# Substitutions in a nanobody against a Streptomyces carrier domain-containing protein

Target, a carrier domain-containing protein from Streptomyces: MGTVSKQELAKRVKSVVVDALDLDMEASALADDMSLYSSTLKMDSMTLLHLLVTFEGEFDIEIDDEIVMNANLDTVHSLVNLVWGVVSTRDAEPVPVAARDGLEG

Starting nanobody, numbered sequentially along its chain: QVQLVESGGGLVQPGGSLRLSCAASGSISRLRLVGWYRQAPGEQRESVASMLRSGLAQYADSVKGRFTISRDNAKNTVALQMNSLKPEDTAVYYCHAVERQGNTVDEYWGQGTQVTVSS

The two are predicted to dock like this:
Amino acid sequence: MGTVSKQELAKRVKSVVVDALDLDMEASALADDMSLYSSTLKMDSMTLLHLLVTFEGEFDIEIDDEIVMNANLDTVHSLVNLVWGVVSTRDAEPVPVAARDGLEG
Amino acid sequence: QVQLVESGGGLVQPGGSLRLSCAASGSISRLRLVGWYRQAPGEQRESVASMLRSGLAQYADSVKGRFTISRDNAKNTVALQMNSLKPEDTAVYYCHAVERQGNTVDEYWGQGTQVTVSS
Repeated sequence: MGTVSKQELAKRVKSVVVDALDLDMEASALADDMSLYSSTLKMDSMTLLHLLVTFEGEFDIEIDDEIVMNANLDTVHSLVNLVWGVVSTRDAEPVPVAARDGLEG
Repeated sequence: QVQLVESGGGLVQPGGSLRLSCAASGSISRLRLVGWYRQAPGEQRESVASMLRSGLAQYADSVKGRFTISRDNAKNTVALQMNSLKPEDTAVYYCHAVERQGNTVDEYWGQGTQVTVSS
């Protein structure tokens, strides 16, 4: 059962990016709209693949290969959203059946 | 641990073909990602081709249509078929793999094999 907020997850994602790319900066300095292909991040296709696999380990998730190959990942925000989408789906709890508007007894 | 050993490099004339092979000491079907990199003298190592566990492949623009990555799970090998070779393909070629076990992600590299394309 997960209770991680998107904001907390975003901080972890940014921390992993800084650490994995060996950047000399604070994770909080990664703006959401910063381009992955900027002079700061200099992401290429192989670095991105390795980073996504690193996220799989960090968050104990599996990112579908077709998502990895076809994702339109261009900003820091897009990385956060991809990871959040997978984590939040994994952590969703079942919704109890019954007991709708027609309350019984 | 996974050990990777490349073979198949050599000297070839422009327009020729070579097939590189990478033998793995563990099951390659469980590796998250396998691929080939190359490094020419004075250059940074660059990605050439990669294959995800599902079999989906990605190629550098400079080799699309000429190179094909494949794997043979029964022989536990990854191959790079290189056709229409050009002098600019001259480099040391490295087999590469990424393994994930739980929250552990490990990266493995081969020793490299020299490919020289010269008339």

Every structure and outcome here is computed, and none is measured.

Step 1. In the binder's CDR3, Asn103 only grazes target Gly57. Is p.Asn103Leu beneficial, detrimental or neutral? Prediction: Detrimental, with no reliable placement on the target. Leucine may be too hydrophobic for this acidic edge of the site. The starting design remains the template, meaning the best design so far, on which each step is built and against which it is judged.

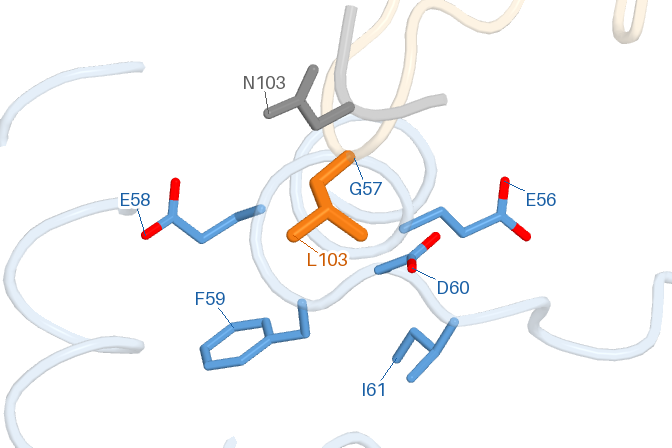
p.Asn103Leu overlaid on the template pose near target Gly57 and Asp60, with the old side chain gray, the new one orange and target residues blue. These views use one predicted model apiece and draw its polar contacts as dashes; the text counts only contacts that most of the models share.

Step 2. CDR1's Arg32 forms salt bridges with target Glu56 and Asp65, lies against Val53 and hydrogen-bonds to the Ile63 backbone. Does binding go down after p.Arg32Gly? Prediction: Yes, it goes down, and the pose becomes uncertain. Glycine offers neither charge nor reach, which probably leaves the target's acids without a partner.

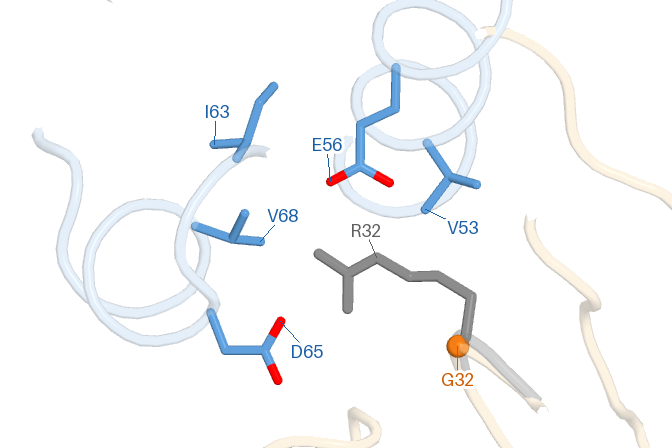
p.Arg32Gly overlaid on the template pose, with target Val53, Glu56 and Asp65.

Step 3. Leu52 in CDR2 rests against target Asp65 and Met69. Is p.Leu52Gly favourable or unfavourable for binding? Prediction: Strongly unfavourable. No dependable complex emerges, plausibly because removing the side chain leaves a gap against the target helix.

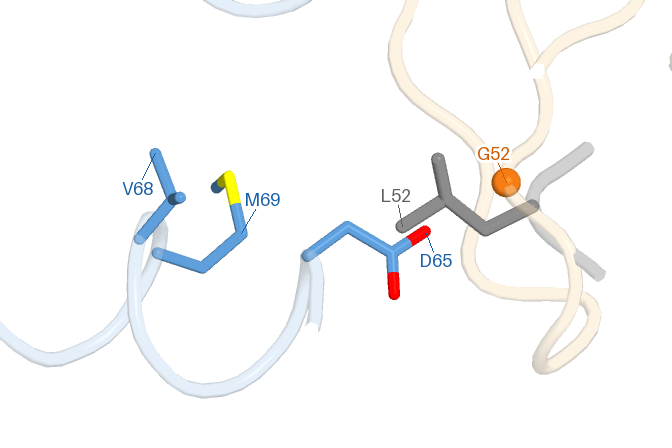
p.Leu52Gly beside target Asp65, Val68 and Met69.

Step 4. Binder Arg100 pairs with target Asp60, leans on Glu56 and hydrogen-bonds to the backbones of Glu56 and Ile61. Binder Glu107 hydrogen-bonds to target His50. How would you describe the impact of p.Arg100Tyr with p.Glu107Tyr? Prediction: Very negative, most likely, and the pose is unresolved. Tyrosines probably cannot replace the charged partners, though the loss cannot be divided between the two positions.

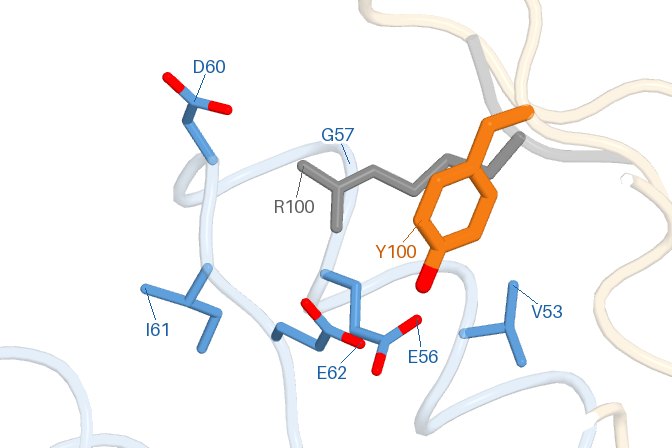
p.Arg100Tyr overlaid on the template pose, with target Glu56, Asp60 and Ile61.

Step 5. The substitution p.Leu52Ile puts an isomer in place of the leucine touching target Asp65 and Met69. Is it tolerated without loss of affinity? Prediction: No, much affinity is lost, along with any clear pose. Since glycine also fares badly, the position seems to need leucine's shape, and isoleucine's branch next to the backbone may not fit.

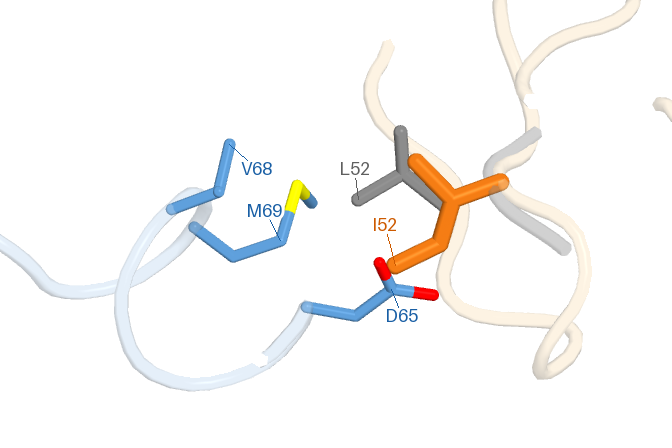
p.Leu52Ile overlaid on the template pose, with target Asp65, Val68 and Met69.

Step 6. Binder Ser54 hydrogen-bonds to target Asp65 through both backbone and side chain, while binder Leu56 lies against Asp65 and Met69. Which label fits p.Ser54Thr with p.Leu56Asn: beneficial, detrimental or neutral? Prediction: Highly detrimental, with no settled binding mode. Threonine's extra methyl may crowd the turn, or polar asparagine may suit the methionine poorly.

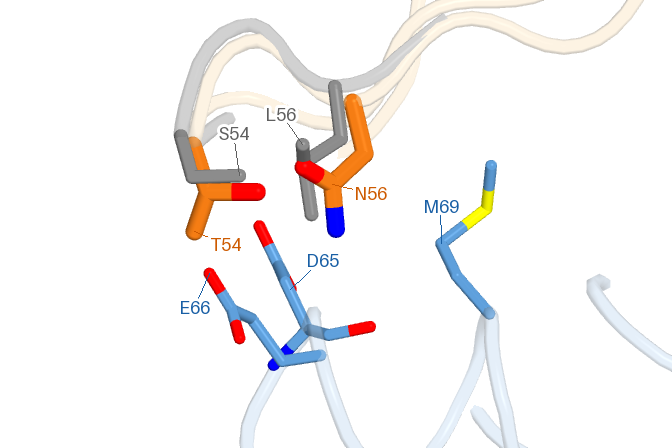
p.Ser54Thr and p.Leu56Asn overlaid on the template pose, with target Asp65, Glu66 and Met69.

Step 7. Thr104 in CDR3 makes no lasting contact with the target. Does binding fall after p.Thr104Ile? Prediction: No, it stays about level. Isoleucine finds no steady partner either, which probably explains the indifference. The template keeps threonine.

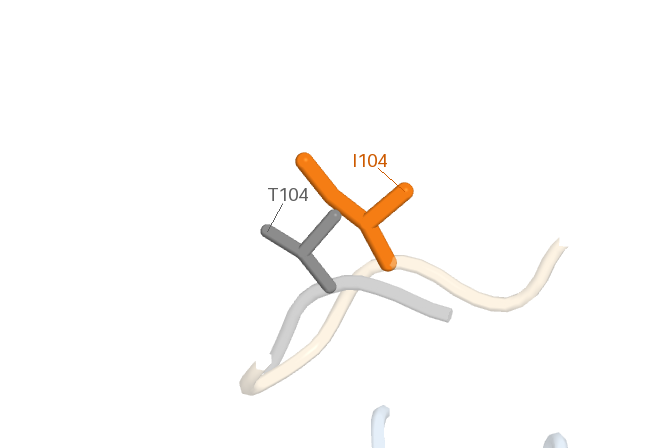
p.Thr104Ile, with no target residue near enough to draw.

Step 8. Binder Ser54 bonds to target Asp65, and binder Leu56 covers Asp65 and Met69. Is p.Ser54Ile with p.Leu56Phe favourable or unfavourable? Prediction: Strongly unfavourable, and the binder cannot be placed with confidence. The pair removes a hydrogen-bonding hydroxyl and adds bulk, perhaps more than the turn can accommodate.

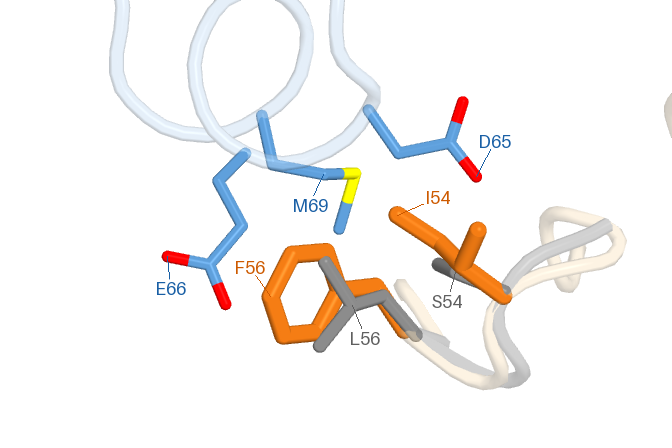
p.Ser54Ile and p.Leu56Phe overlaid on the template pose, with target Asp65, Glu66 and Met69.

Step 9. Binder Arg32 bridges target Glu56 and Asp65, and binder Gln58 touches target Met69. What impact does p.Arg32Asn with p.Gln58Leu have on binding? Prediction: Negative, most likely, with an ill-defined pose. Losing arginine's salt bridges could suffice, as step 2 suggests, so the effect of Leu58 remains unknown.

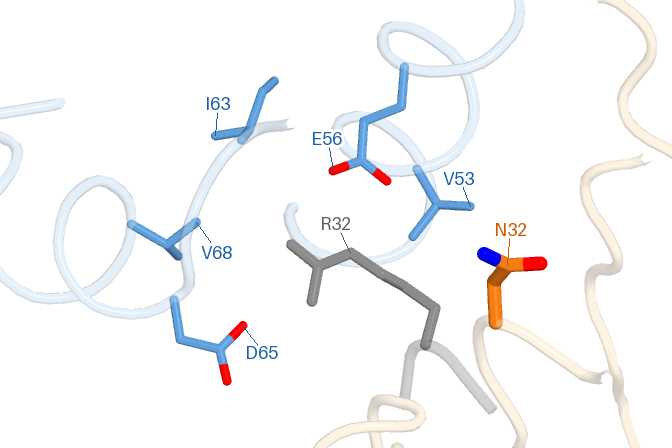
p.Arg32Asn near target Val53, Glu56 and Asp65.

Step 10. Binder Leu33 brushes target Leu49, and binder Arg53, Ser54 and Arg100 engage target Glu62, Asp65 and Asp60, respectively. Are p.Leu33Val, p.Arg53Lys, p.Ser54Gly and p.Arg100His tolerated together? Prediction: No, affinity drops sharply and no trustworthy pose remains. Short, mostly uncharged histidine may fail to hold Asp60, but no single substitution can be blamed.

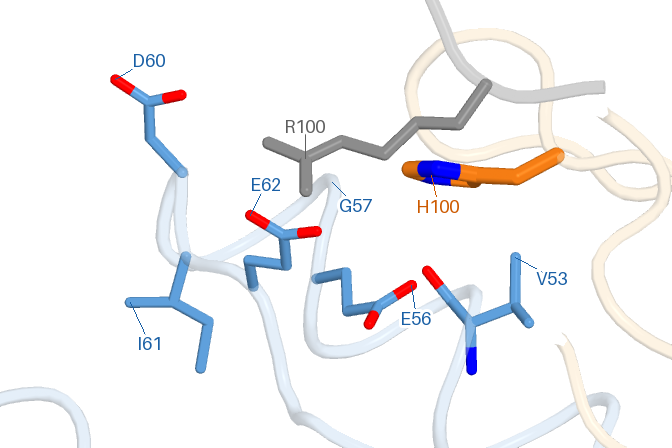
p.Arg100His near target Glu56, Asp60 and Ile61.

Step 11. Binder Arg32 spans target Glu56 and Asp65, and binder Leu56 meets Asp65 and Met69. Is p.Arg32Lys with p.Leu56Ala beneficial, detrimental or neutral? Prediction: Highly detrimental, leaving the pose in doubt. Lysine keeps the charge but may not reproduce arginine's several bonds, while alanine gives up most of leucine's packing surface.

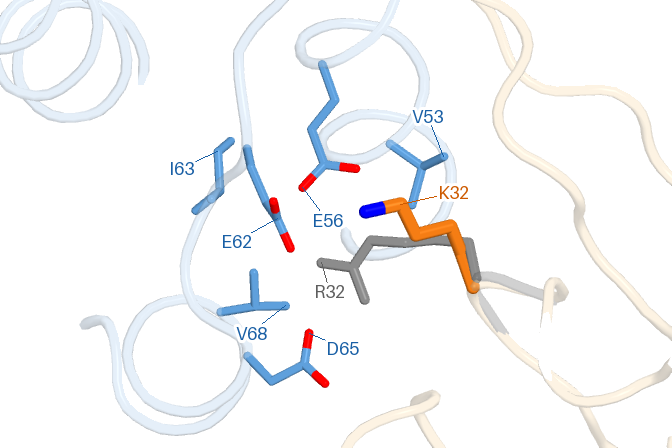
p.Arg32Lys overlaid on the template pose, with target Glu56, Glu62 and Asp65.

Step 12. Binder Ser54 holds target Asp65 by backbone and side chain, and binder Asn103 skims target Gly57. Does binding go down after p.Ser54Gly with p.Asn103Thr? Prediction: No, it goes up, and both substitutions enter the template. The backbones of binder Gly54, Gly55 and Leu56 now all hydrogen-bond to Asp65. Leu56 also reaches target Val68 and Thr103 rests on target Asp60, though binder Glu107 loses its bond to target His50. Glycine may let the turn wrap around the Asp65 carboxylate, but neither substitution is tested alone.

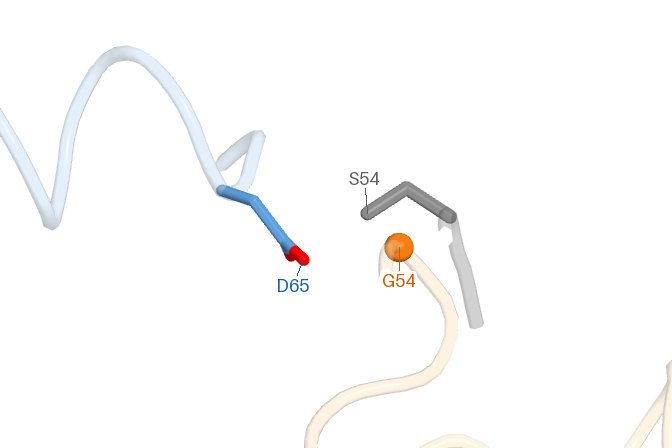
p.Ser54Gly beside target Asp65.

Step 13. Binder Gly54 bonds through its backbone to target Asp65, while binder Tyr59 scarcely meets target Ser45 and Met46. Is p.Gly54Asp with p.Tyr59Phe favourable or unfavourable? Prediction: Strongly unfavourable, without a convincing pose. Repulsion between the new aspartate and Asp65 is a likely cause, although the lost tyrosine hydroxyl could contribute.

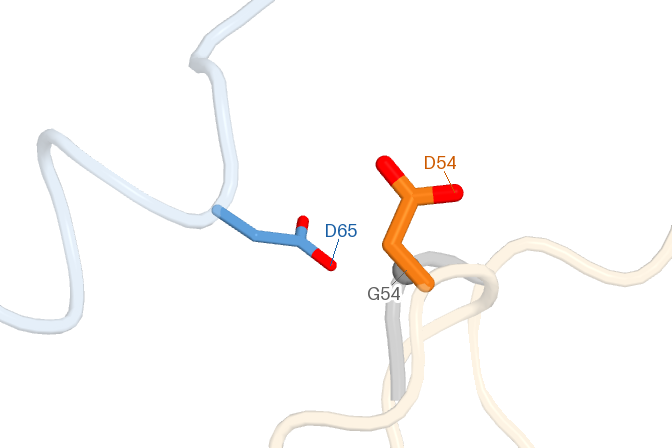
p.Gly54Asp beside target Asp65.

Step 14. In this template, binder Gln58 lies against target Ser45, Met46 and Leu49. Binder Val98 and Thr103 touch target His50 and Asp60, respectively, and binder Glu99 has no steady partner. What is the combined impact of p.Gln58Glu, p.Val98Ala, p.Glu99Leu and p.Thr103Arg? Prediction: Negative, most likely. The pose shifts, with Glu58 hydrogen-bonding to target Ser45, Ala98 meeting target Met46 and Arg103 meeting target Gly57. Binder Arg32 trades its packing against target Val53 and Glu56 for Leu49 and Asp65. Shrinking residue 98 may remove a support at His50, though the cause is not isolated.

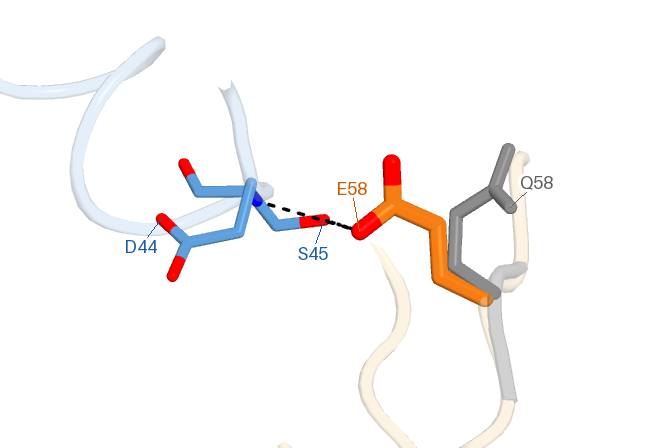
p.Gln58Glu near target Asp44 and Ser45, with the old binder overlaid on the new pose.

Step 15. Ser50 in CDR2 sits against target Met46. Is p.Ser50Tyr tolerated without loss of affinity? Prediction: No, affinity is lost. Tyrosine still touches Met46, but binder Gly55 and Leu56 lose their backbone bonds to target Asp65, and Leu56 leaves target Val68. The large ring probably levers the CDR2 turn out of position.

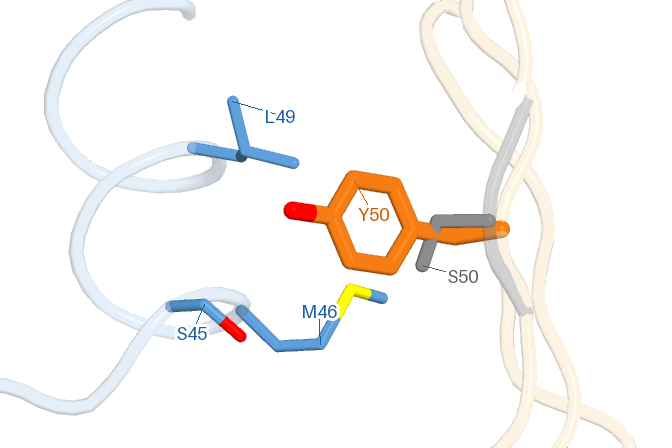
p.Ser50Tyr near target Ser45, Met46 and Leu49, with the old binder overlaid on the new pose.

Step 16. Binder Gly54 bonds to target Asp65, and binder Arg100 pairs with target Glu56 and Asp60 while bonding to the nearby backbone. Which label suits p.Gly54Trp with p.Arg100Lys: beneficial, detrimental or neutral? Prediction: Highly detrimental, and no reliable pose is found. Lysine preserves the charge, so crowding of the turn by tryptophan seems the likelier explanation.

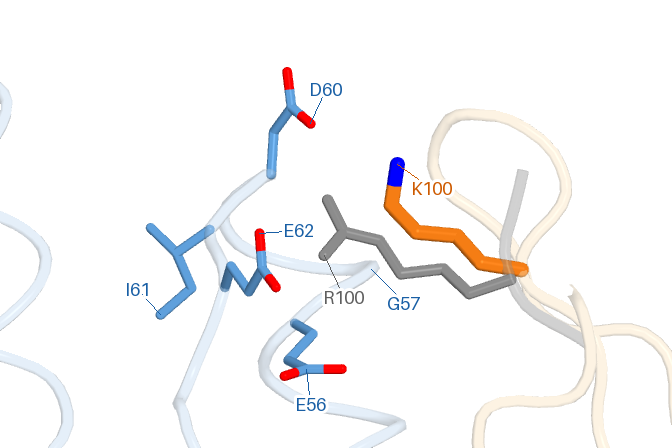
p.Arg100Lys overlaid on the template pose, with target Glu56, Asp60 and Ile61.

Step 17. Binder Gln58 contacts target Ser45, Met46 and Leu49. Does binding fall after p.Gln58Glu alone? Prediction: No, it rises, and Glu58 joins the template. It lies against Ser45 and Leu49, contacts that do not by themselves explain the gain. The loss in step 14 therefore probably arises from the accompanying substitutions or their combination.

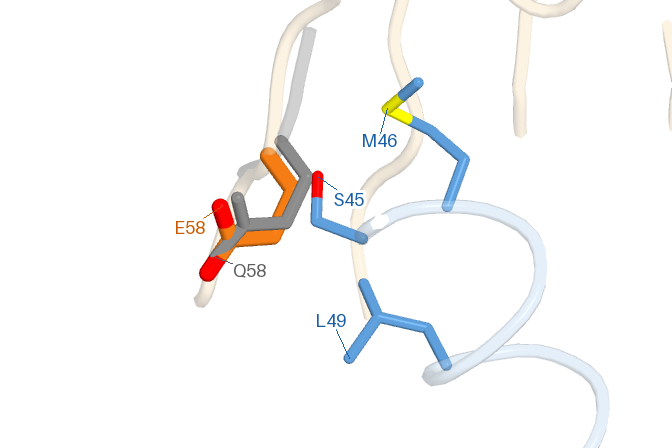
p.Gln58Glu beside target Ser45, Met46 and Leu49.

Step 18. Binder Arg53 pairs with target Glu62, and binder Arg100 with target Glu56 and Asp60. Binder Val98 and Thr103 rest on target His50 and Asp60, respectively. Are p.Arg53His, p.Val98Met, p.Arg100Lys and p.Thr103Gly together favourable or unfavourable? Prediction: Strongly favourable, and all four are kept. Met98 spans target His50 and Val53, Lys100 retains the Asp60 salt bridge, and His53 and Gly103 make only glancing contacts. Binder Arg32 gives up the target Ile63 backbone and takes over Glu62, while binder Glu107 regains its bond to His50. Methionine's longer reach and the rearranged salt bridges may both help, but the credit belongs to the set.

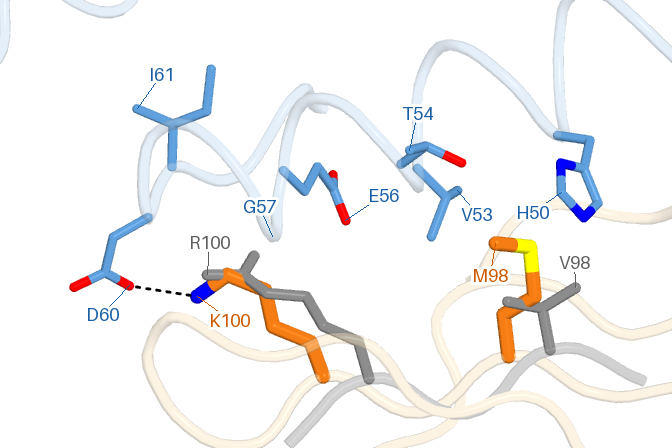
p.Arg100Lys and p.Val98Met near target His50, Val53, Glu56 and Asp60.

The best design overall carries p.Arg53His, p.Ser54Gly, p.Gln58Glu, p.Val98Met, p.Arg100Lys and p.Asn103Gly relative to the start. It is predicted to bind far better, through a confidently modelled interface.

Final sequence: QVQLVESGGGLVQPGGSLRLSCAASGSISRLRLVGWYRQAPGEQRESVASMLHGGLAEYADSVKGRFTISRDNAKNTVALQMNSLKPEDTAVYYCHAMEKQGGTVDEYWGQGTQVTVSS

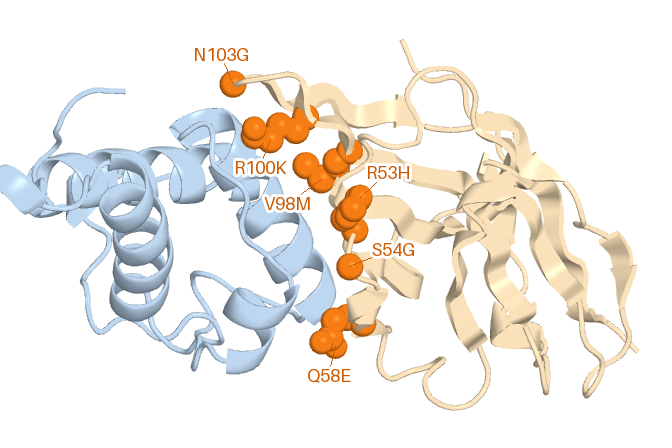
The whole final complex, with the target pale blue, the binder pale orange and side chains that differ from the start as orange spheres.

The predictions favour a binder that meets the target's acids with positive side chains and backbone hydrogen bonds. Arginine at binder position 32 serves target Glu56 and Glu62, lysine or arginine at 100 serves target Asp60, and the binder's Gly54–Gly55–Leu56 turn cradles target Asp65.

They also favour well-fitted hydrophobic side chains against the helices: binder Leu52 and Leu56 over target Leu49, Val68 and Met69, and binder Leu33, Met98 and Val105 along target Leu49, His50 and Val53. Small serines at binder positions 47 and 50 accommodate target Met46, while glutamates at 58 and 107 hydrogen-bond to target Ser45 and His50.

In the binder, the predictions argue against removing Arg32, reshaping Leu52, or placing tyrosine at 50 or leucine at 103. Bulky, branched or acidic residues at 54, replacements for Leu56 and loss of the positive charge at 100 also look unfavourable, although that evidence comes only from combined substitutions.